The target is a CRISPR-associated protein, or possibly one domain of it.

Target sequence: MNRMILIFSHILTDIQIQDAKANLGVDEFIYLPKDLQEKWSLIPPDEKDITSITGEIKEWLEEVATRKDYILVQGDYGATYALVNFCRSRGFKAIYSTTSRRAREVKGEDGKIEITRVFEHVRYRDYY

Starting antibody Fv, numbered sequentially along each chain: VH: QVHLQQSGAELLRPGTSVKMSCKASGYSFTLHDIGWTKQRPGHGLEWIGDITPFRGRANYNEKFKGKATLTADKSSSTAYMQFSSLTSEDSAIYYCARDPITVITADTNSYWGQGTSVTVSS VL: DIILTQDELSNPVTSGESVSISCRSSKSYDPGNGKYLLNWFLQRPGQSPQLLIYLASKRASGVSDRFSGSGSGTDFTLEISRVKAEDVGVYYCQQEYGTLYTFGGGTKLEIK

In silico complex, binder last:
């Protein structure tokens, strides 16, 4: 039975959960603690140096992650790059969710059908 | 077995402070946040704040900022809440609870302590 | 500054009937994928609260399938089918918004 540790800005969708269970054998999903989750989700675009944020998340991974775990890493490009490199250096399995763009019919609050664009999960892919 | 054991009832005078505890067992203390909730007699639940034990960081309901102080001790798996400048309006039962969403499994649940009764009287 | 409003049930419920409990939020919060951070709790007389539903619709471990949650946007509902004596108590919704939580005012369920 495998775990997935989520360095991720959102709660997983049902499709993402089902794929992790069916194809990766995951039965435990571990989100960031609330304060780290907020920092990952809201990395300031005007901040030049984010090493304090990425450093805190690396320390958390050192405490809780094992080499058997899948580490989902998606967010700010620079922070993702830093965390993926860290995962490589520790032998952690860094992955991401791939998506495809789809058109959806959505009923608005006024009852009208609207067409919107959504990104739907396709699969988990390794960072090489 | 996940368990949250809270400290015993307190009878206090106005203007004093109190520090109550919530000892966790049966799970990895650093993986889950601990929330604190106030319930006055005959009233509903009111969220005070929560704490992330990993780094000891807390989030507060604005109403309780400066009033409540949340801390955690990883070595004893214990969360604490301190209230300052007590008034009769602080007379309530105070609960600690483990957040259900940080770790999701087939056994996902929230676990609550038994409550600490605080009575403030002159 | 989110306010959760729960309506009172107008009458005690007959054992074996179904009941719906509403929770309305003053502000919609979708964390980006339709997964609403809304929980339902039951507090039985003299007891600590017990989680029933998390993420608006998922049952907590050990909770009977007589309980189901639904809703989106600002409107959420807890359905209780075949109400039993052990369901008596106060039902609270709770919403997370950012790092802050808010409880609804509670809905008391009584059986006649």

All structures, and all verdicts on whether a change helps, harms or preserves binding, come from computation rather than measurement.

The first design makes heavy-chain T102Q in CDR-H3, where Thr102 forms a backbone-to-backbone hydrogen bond with target Tyr31. It is predicted to improve binding and becomes the parent sequence. Gln102 keeps that bond and also packs against target Tyr31 and Leu32, so the longer side chain probably helps by covering more surface.

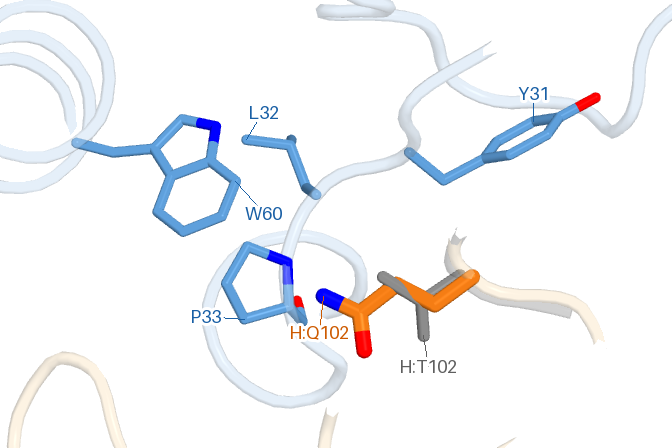
Heavy-chain T102Q is shown with target Tyr31, Leu32, Pro33 and Trp60, with the old side chain gray, the new one orange and target residues blue. Throughout, dashed lines are the polar contacts of just the one model drawn; only those that persist from model to model count as bonds in the text.

Heavy-chain T105R is paired with light-chain G32S. Thr105, in CDR-H3, rests against target Glu28, while Gly32, in CDR-L1, grazes target His10. The pair is level with the parent sequence by the score and is not kept. Arg105 packs on target Glu28 without forming a salt bridge. Ser32 packs on target Ile11 and hydrogen-bonds to its backbone, but heavy-chain Gln102 loses its packing on target Tyr31 and light-chain Pro31 its bond to target His10, so gains and losses may cancel.

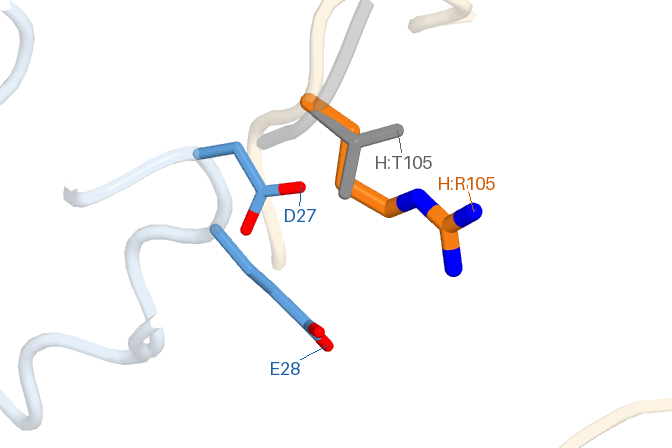
Heavy-chain T105R is shown with target Asp27 and Glu28.

Heavy-chain N59D in CDR-H2 and light-chain E96Q in CDR-L3 alter two residues that only brush target Lys34. Predicted binding is essentially unchanged, and the parent sequence stays. Asp59 now grazes target Asp35 and Gln96 remains marginal, suggesting that these charges are too peripheral here to matter much.

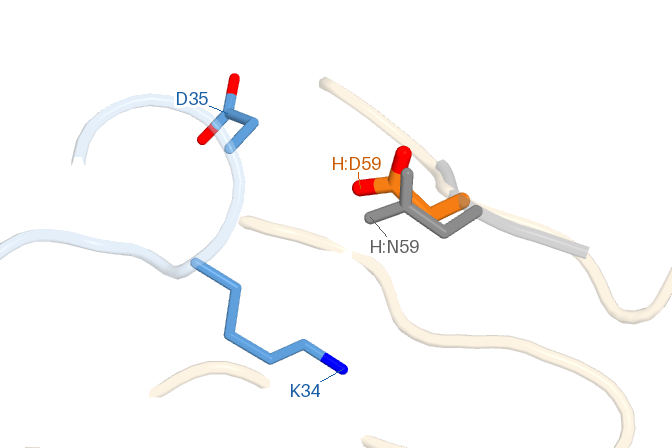
Heavy-chain N59D is shown with target Lys34 and Asp35.

Heavy-chain T105S, at the contact with target Glu28, is combined with light-chain G32S beside target His10. This design outperforms the parent sequence in silico, and both substitutions are carried forward. Ser105 still packs on target Glu28, and Ser32 hydrogen-bonds to target His10, although the same Gln102 and Pro31 contacts of the antibody are lost. Since G32S also accompanied Arg105, the comparison suggests that serine suits heavy-chain position 105 better than arginine.

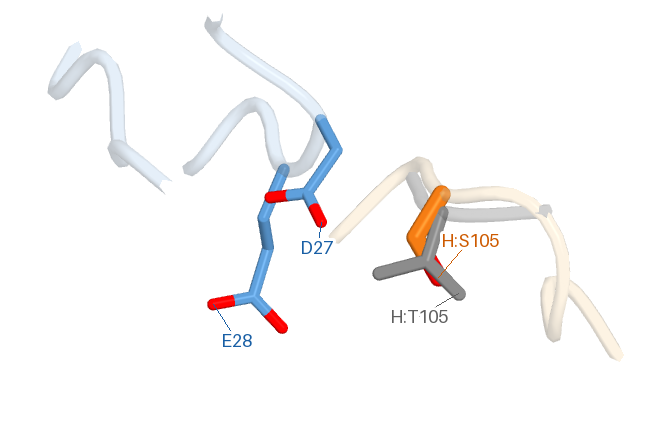
Heavy-chain T105S is shown with target Asp27 and Glu28.

Heavy-chain R57Y/V103I changes two loops. Arg57, in CDR-H2, packs on target Asp35 and forms salt bridges with Asp35 and Glu56, despite the like charge of nearby target Lys39. Val103, in CDR-H3, packs against target Glu28 and Ile30. The design is expected to be a weaker binder and is dropped. Tyr57 retains the packing but neither salt bridge, Ile103 touches the same residues as valine, and heavy-chain Lys74 loses its salt bridge with target Glu63. Either substitution could be responsible.

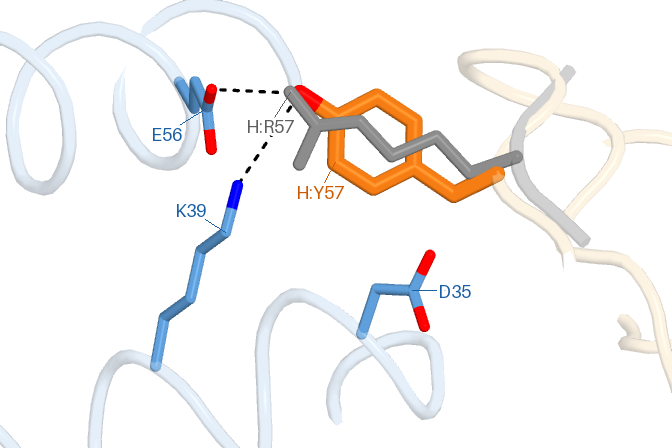
Heavy-chain R57Y is shown with target Asp35, Lys39 and Glu56.

In heavy-chain D33S/F54W, the outgoing Asp33 of CDR-H1 hydrogen-bonds to the backbone of target Lys34, and Phe54 of CDR-H2 lies against target Leu36, Glu59, Trp60 and Glu63. The design performs about equally in silico, leaving the parent sequence in place. Ser33 makes no stable contact, whereas Trp54 preserves the packing and adds a hydrogen bond to target Glu63. The site appears to accept a larger aromatic ring, though opposing effects may be hidden.

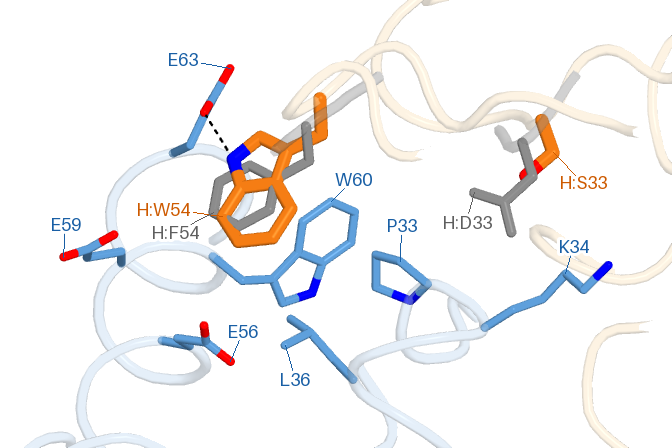
Heavy-chain D33S/F54W is shown with target Lys34, Leu36, Glu59, Trp60 and Glu63.

Heavy-chain R57S/V103D replaces the arginine that bridges target Asp35 and Glu56 and the valine lying on target Glu28 and Ile30. It is far inferior by the score and is discarded. The complex cannot be modelled with confidence, so new contacts are unknown. Plausibly, serine forfeits the salt bridges while aspartate brings a negative charge against target Glu28 and the nonpolar Ile30.

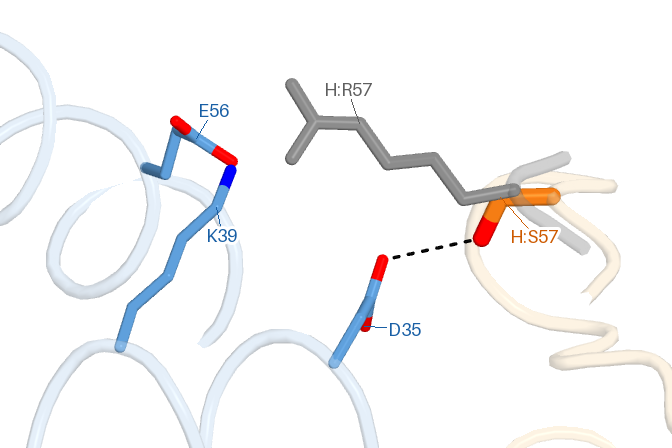
Heavy-chain R57S is shown with target Asp35, Lys39 and Glu56.

Heavy-chain Q102L replaces the glutamine that pairs with the backbone of target Tyr31 and packs on target Leu32. This substitution is predicted to impair binding severely and is not adopted. Leu102 keeps the backbone bond but packs on target Pro33 instead, and light-chain Ser32 and Asn33 lose their contacts with target His10, Ile11 and Thr13. A branched, nonpolar side chain may fit less well than glutamine and shift the Fv.

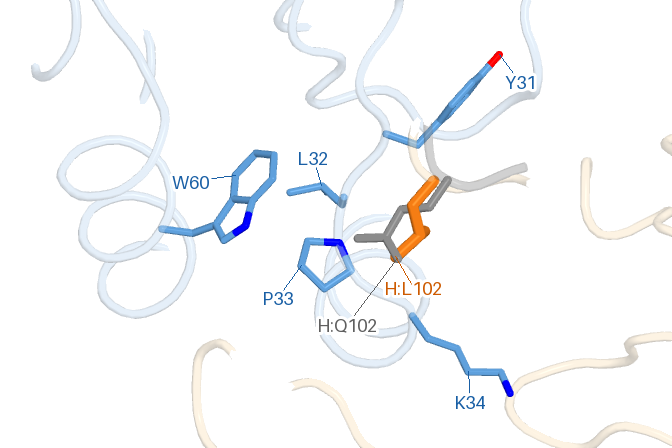
Heavy-chain Q102L is shown with target Tyr31, Leu32 and Pro33.

Heavy-chain R57K, at target Asp35 and Glu56, is joined by light-chain N33S in CDR-L1, where Asn33 bonds to the backbone of target Ile11 and packs on target Thr13. The design is expected to bind about as well as the parent sequence, which is retained. Lys57 packs on target Asp35 without salt bridges, Ser33 only skims target His10, and heavy-chain Asn59 gains a hydrogen bond to target Asp35. The lost arginine and asparagine interactions thus seem dispensable in this combination.

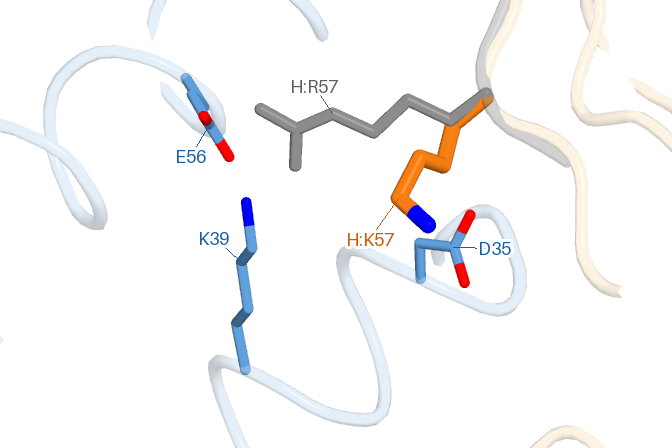
Heavy-chain R57K is shown with target Asp35, Lys39 and Glu56.

Heavy-chain V103I alone enlarges the side chain resting on target Glu28 and Ile30. The design is predicted to bind more weakly, so valine stays. Ile103 has the same partners, and the contacts do not explain the decline, though space may be tight. This substitution could also account for the R57Y/V103I result.

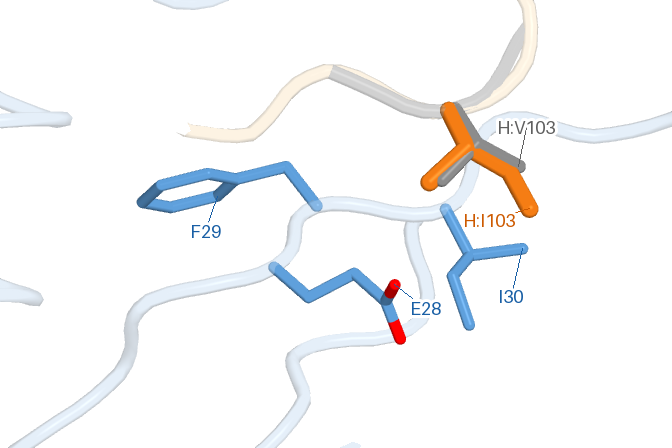
Heavy-chain V103I is shown with target Glu28, Phe29 and Ile30.

Heavy-chain A106E accompanies light-chain Y101T. Ala106, in CDR-H3, makes glancing contact with target Asp27, and Tyr101, in CDR-L3, packs on target Lys34. Predicted to bind more tightly, this design becomes the parent sequence. Glu106 forms a salt bridge with target Lys21, and Thr101 hydrogen-bonds to target Lys34. Both give a lysine a polar partner, which probably helps, but their contributions cannot be separated.

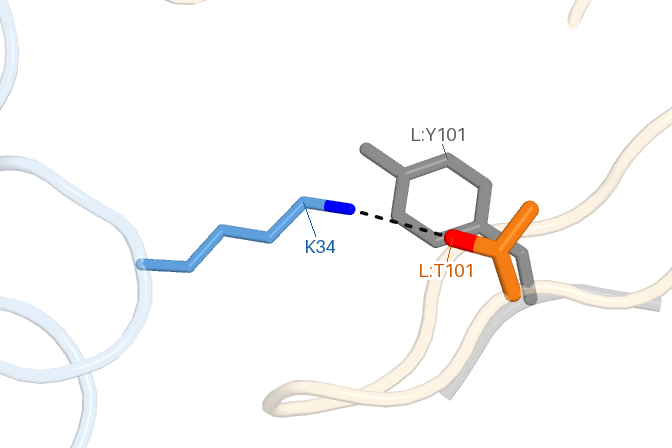
Light-chain Y101T is shown with target Lys34.

Light-chain S32G reverts a serine that now only grazes target His10. The score does not distinguish the design from the parent sequence, and serine is retained. Gly32 is equally marginal, so this side chain appears to contribute little at this stage.

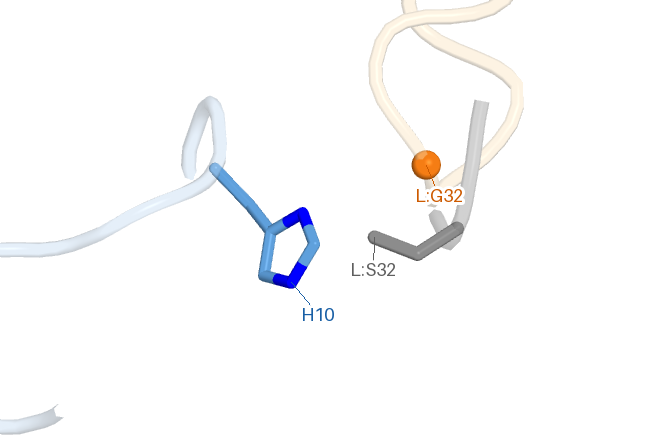
Light-chain S32G is shown with target His10.

Heavy-chain F54R replaces the ring against target Leu36, Glu59, Trp60 and Glu63, while light-chain S32A alters the faint contact with target His10. The design underperforms in silico and is set aside. Arg54 packs on target Trp60 and Glu63 and forms a salt bridge with the latter, but leaves Leu36 and Glu59, and heavy-chain Lys74 loses its own bridge to target Glu63. Ala32 remains peripheral. As glycine was tolerated there, lost aromatic packing is the likelier cause.

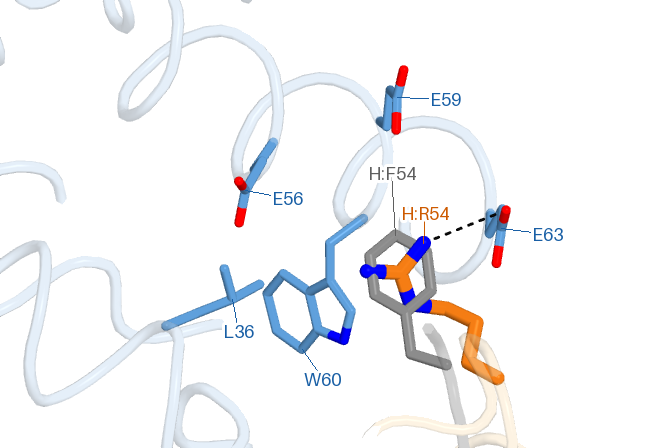
Heavy-chain F54R is shown with target Leu36, Glu59, Trp60 and Glu63.

Light-chain L100K changes a CDR-L3 residue with no stable target contact. Predicted binding is about the same, and the substitution is not kept. Lys100 is also out of contact, which probably explains the indifference.

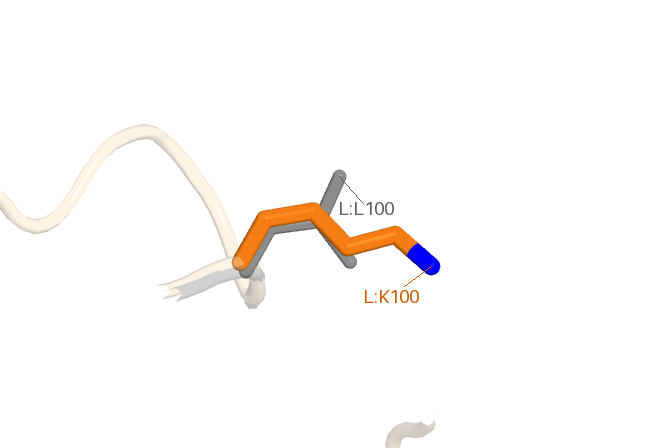
Light-chain L100K is shown, with no target residue near enough to draw.

Heavy-chain V103I/S105N changes two residues that pack on target Glu28, with Val103 also touching target Ile30. The design is inferior by the score, and the parent sequence stands. Ile103 keeps its partners and Asn105 adds a hydrogen bond to target Glu28, while heavy-chain Lys74 again loses target Glu63. V103I was unfavorable alone, so asparagine need not be at fault, but its bond does not rescue the design.

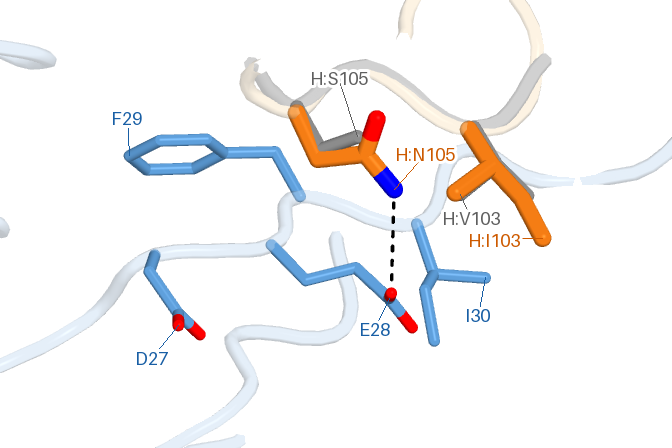
Heavy-chain V103I/S105N is shown with target Glu28, Phe29 and Ile30.

The best design carries heavy-chain T102Q/T105S/A106E and light-chain G32S/Y101T. Its interface is modelled with confidence, and it is far superior to the starting Fv by the score.

Final sequence: VH: QVHLQQSGAELLRPGTSVKMSCKASGYSFTLHDIGWTKQRPGHGLEWIGDITPFRGRANYNEKFKGKATLTADKSSSTAYMQFSSLTSEDSAIYYCARDPIQVISEDTNSYWGQGTSVTVSS VL: DIILTQDELSNPVTSGESVSISCRSSKSYDPSNGKYLLNWFLQRPGQSPQLLIYLASKRASGVSDRFSGSGSGTDFTLEISRVKAEDVGVYYCQQEYGTLTTFGGGTKLEIK

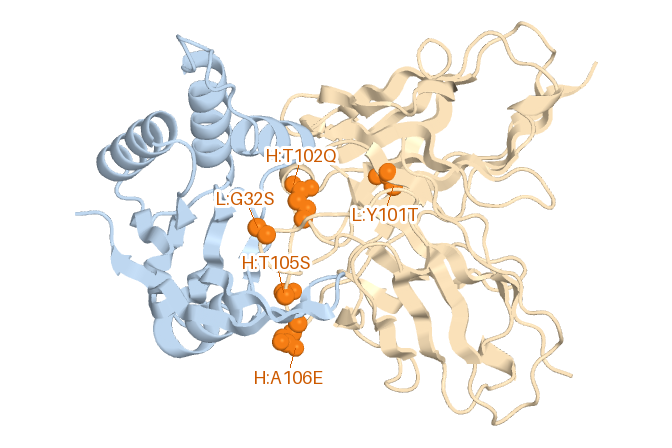
The final complex is shown with the target pale blue, the binder pale orange and side chains that differ from the start as orange spheres.

The predictions favor a CDR-H3 that runs along the target's backbone, with heavy-chain Gln102 and Ile104 hydrogen-bonded to target Tyr31 and Phe29. This loop does best with glutamine at 102, valine at 103 and serine at 105, with Glu106 reaching target Lys21. Target Lys34 is surrounded by acidic and polar groups: heavy-chain Asp33, Asp50 and Asp99, and light-chain Glu96 and Thr101.

The patch around target Trp60 appears to prefer an aromatic residue at heavy-chain 54, flanked by heavy-chain Arg55, Arg57 and Lys74 facing acidic target residues. Light-chain Leu37 and Leu55 cover target Ile11, and light-chain Lys58 pairs with target Asp14, although these were not varied. Light-chain 32 and 100 appear permissive. The predictions argue against heavy-chain Leu102, Ile103, the R57S/V103D pair and probably Arg54, and an added hydrogen bond or salt bridge does not by itself ensure better predicted binding.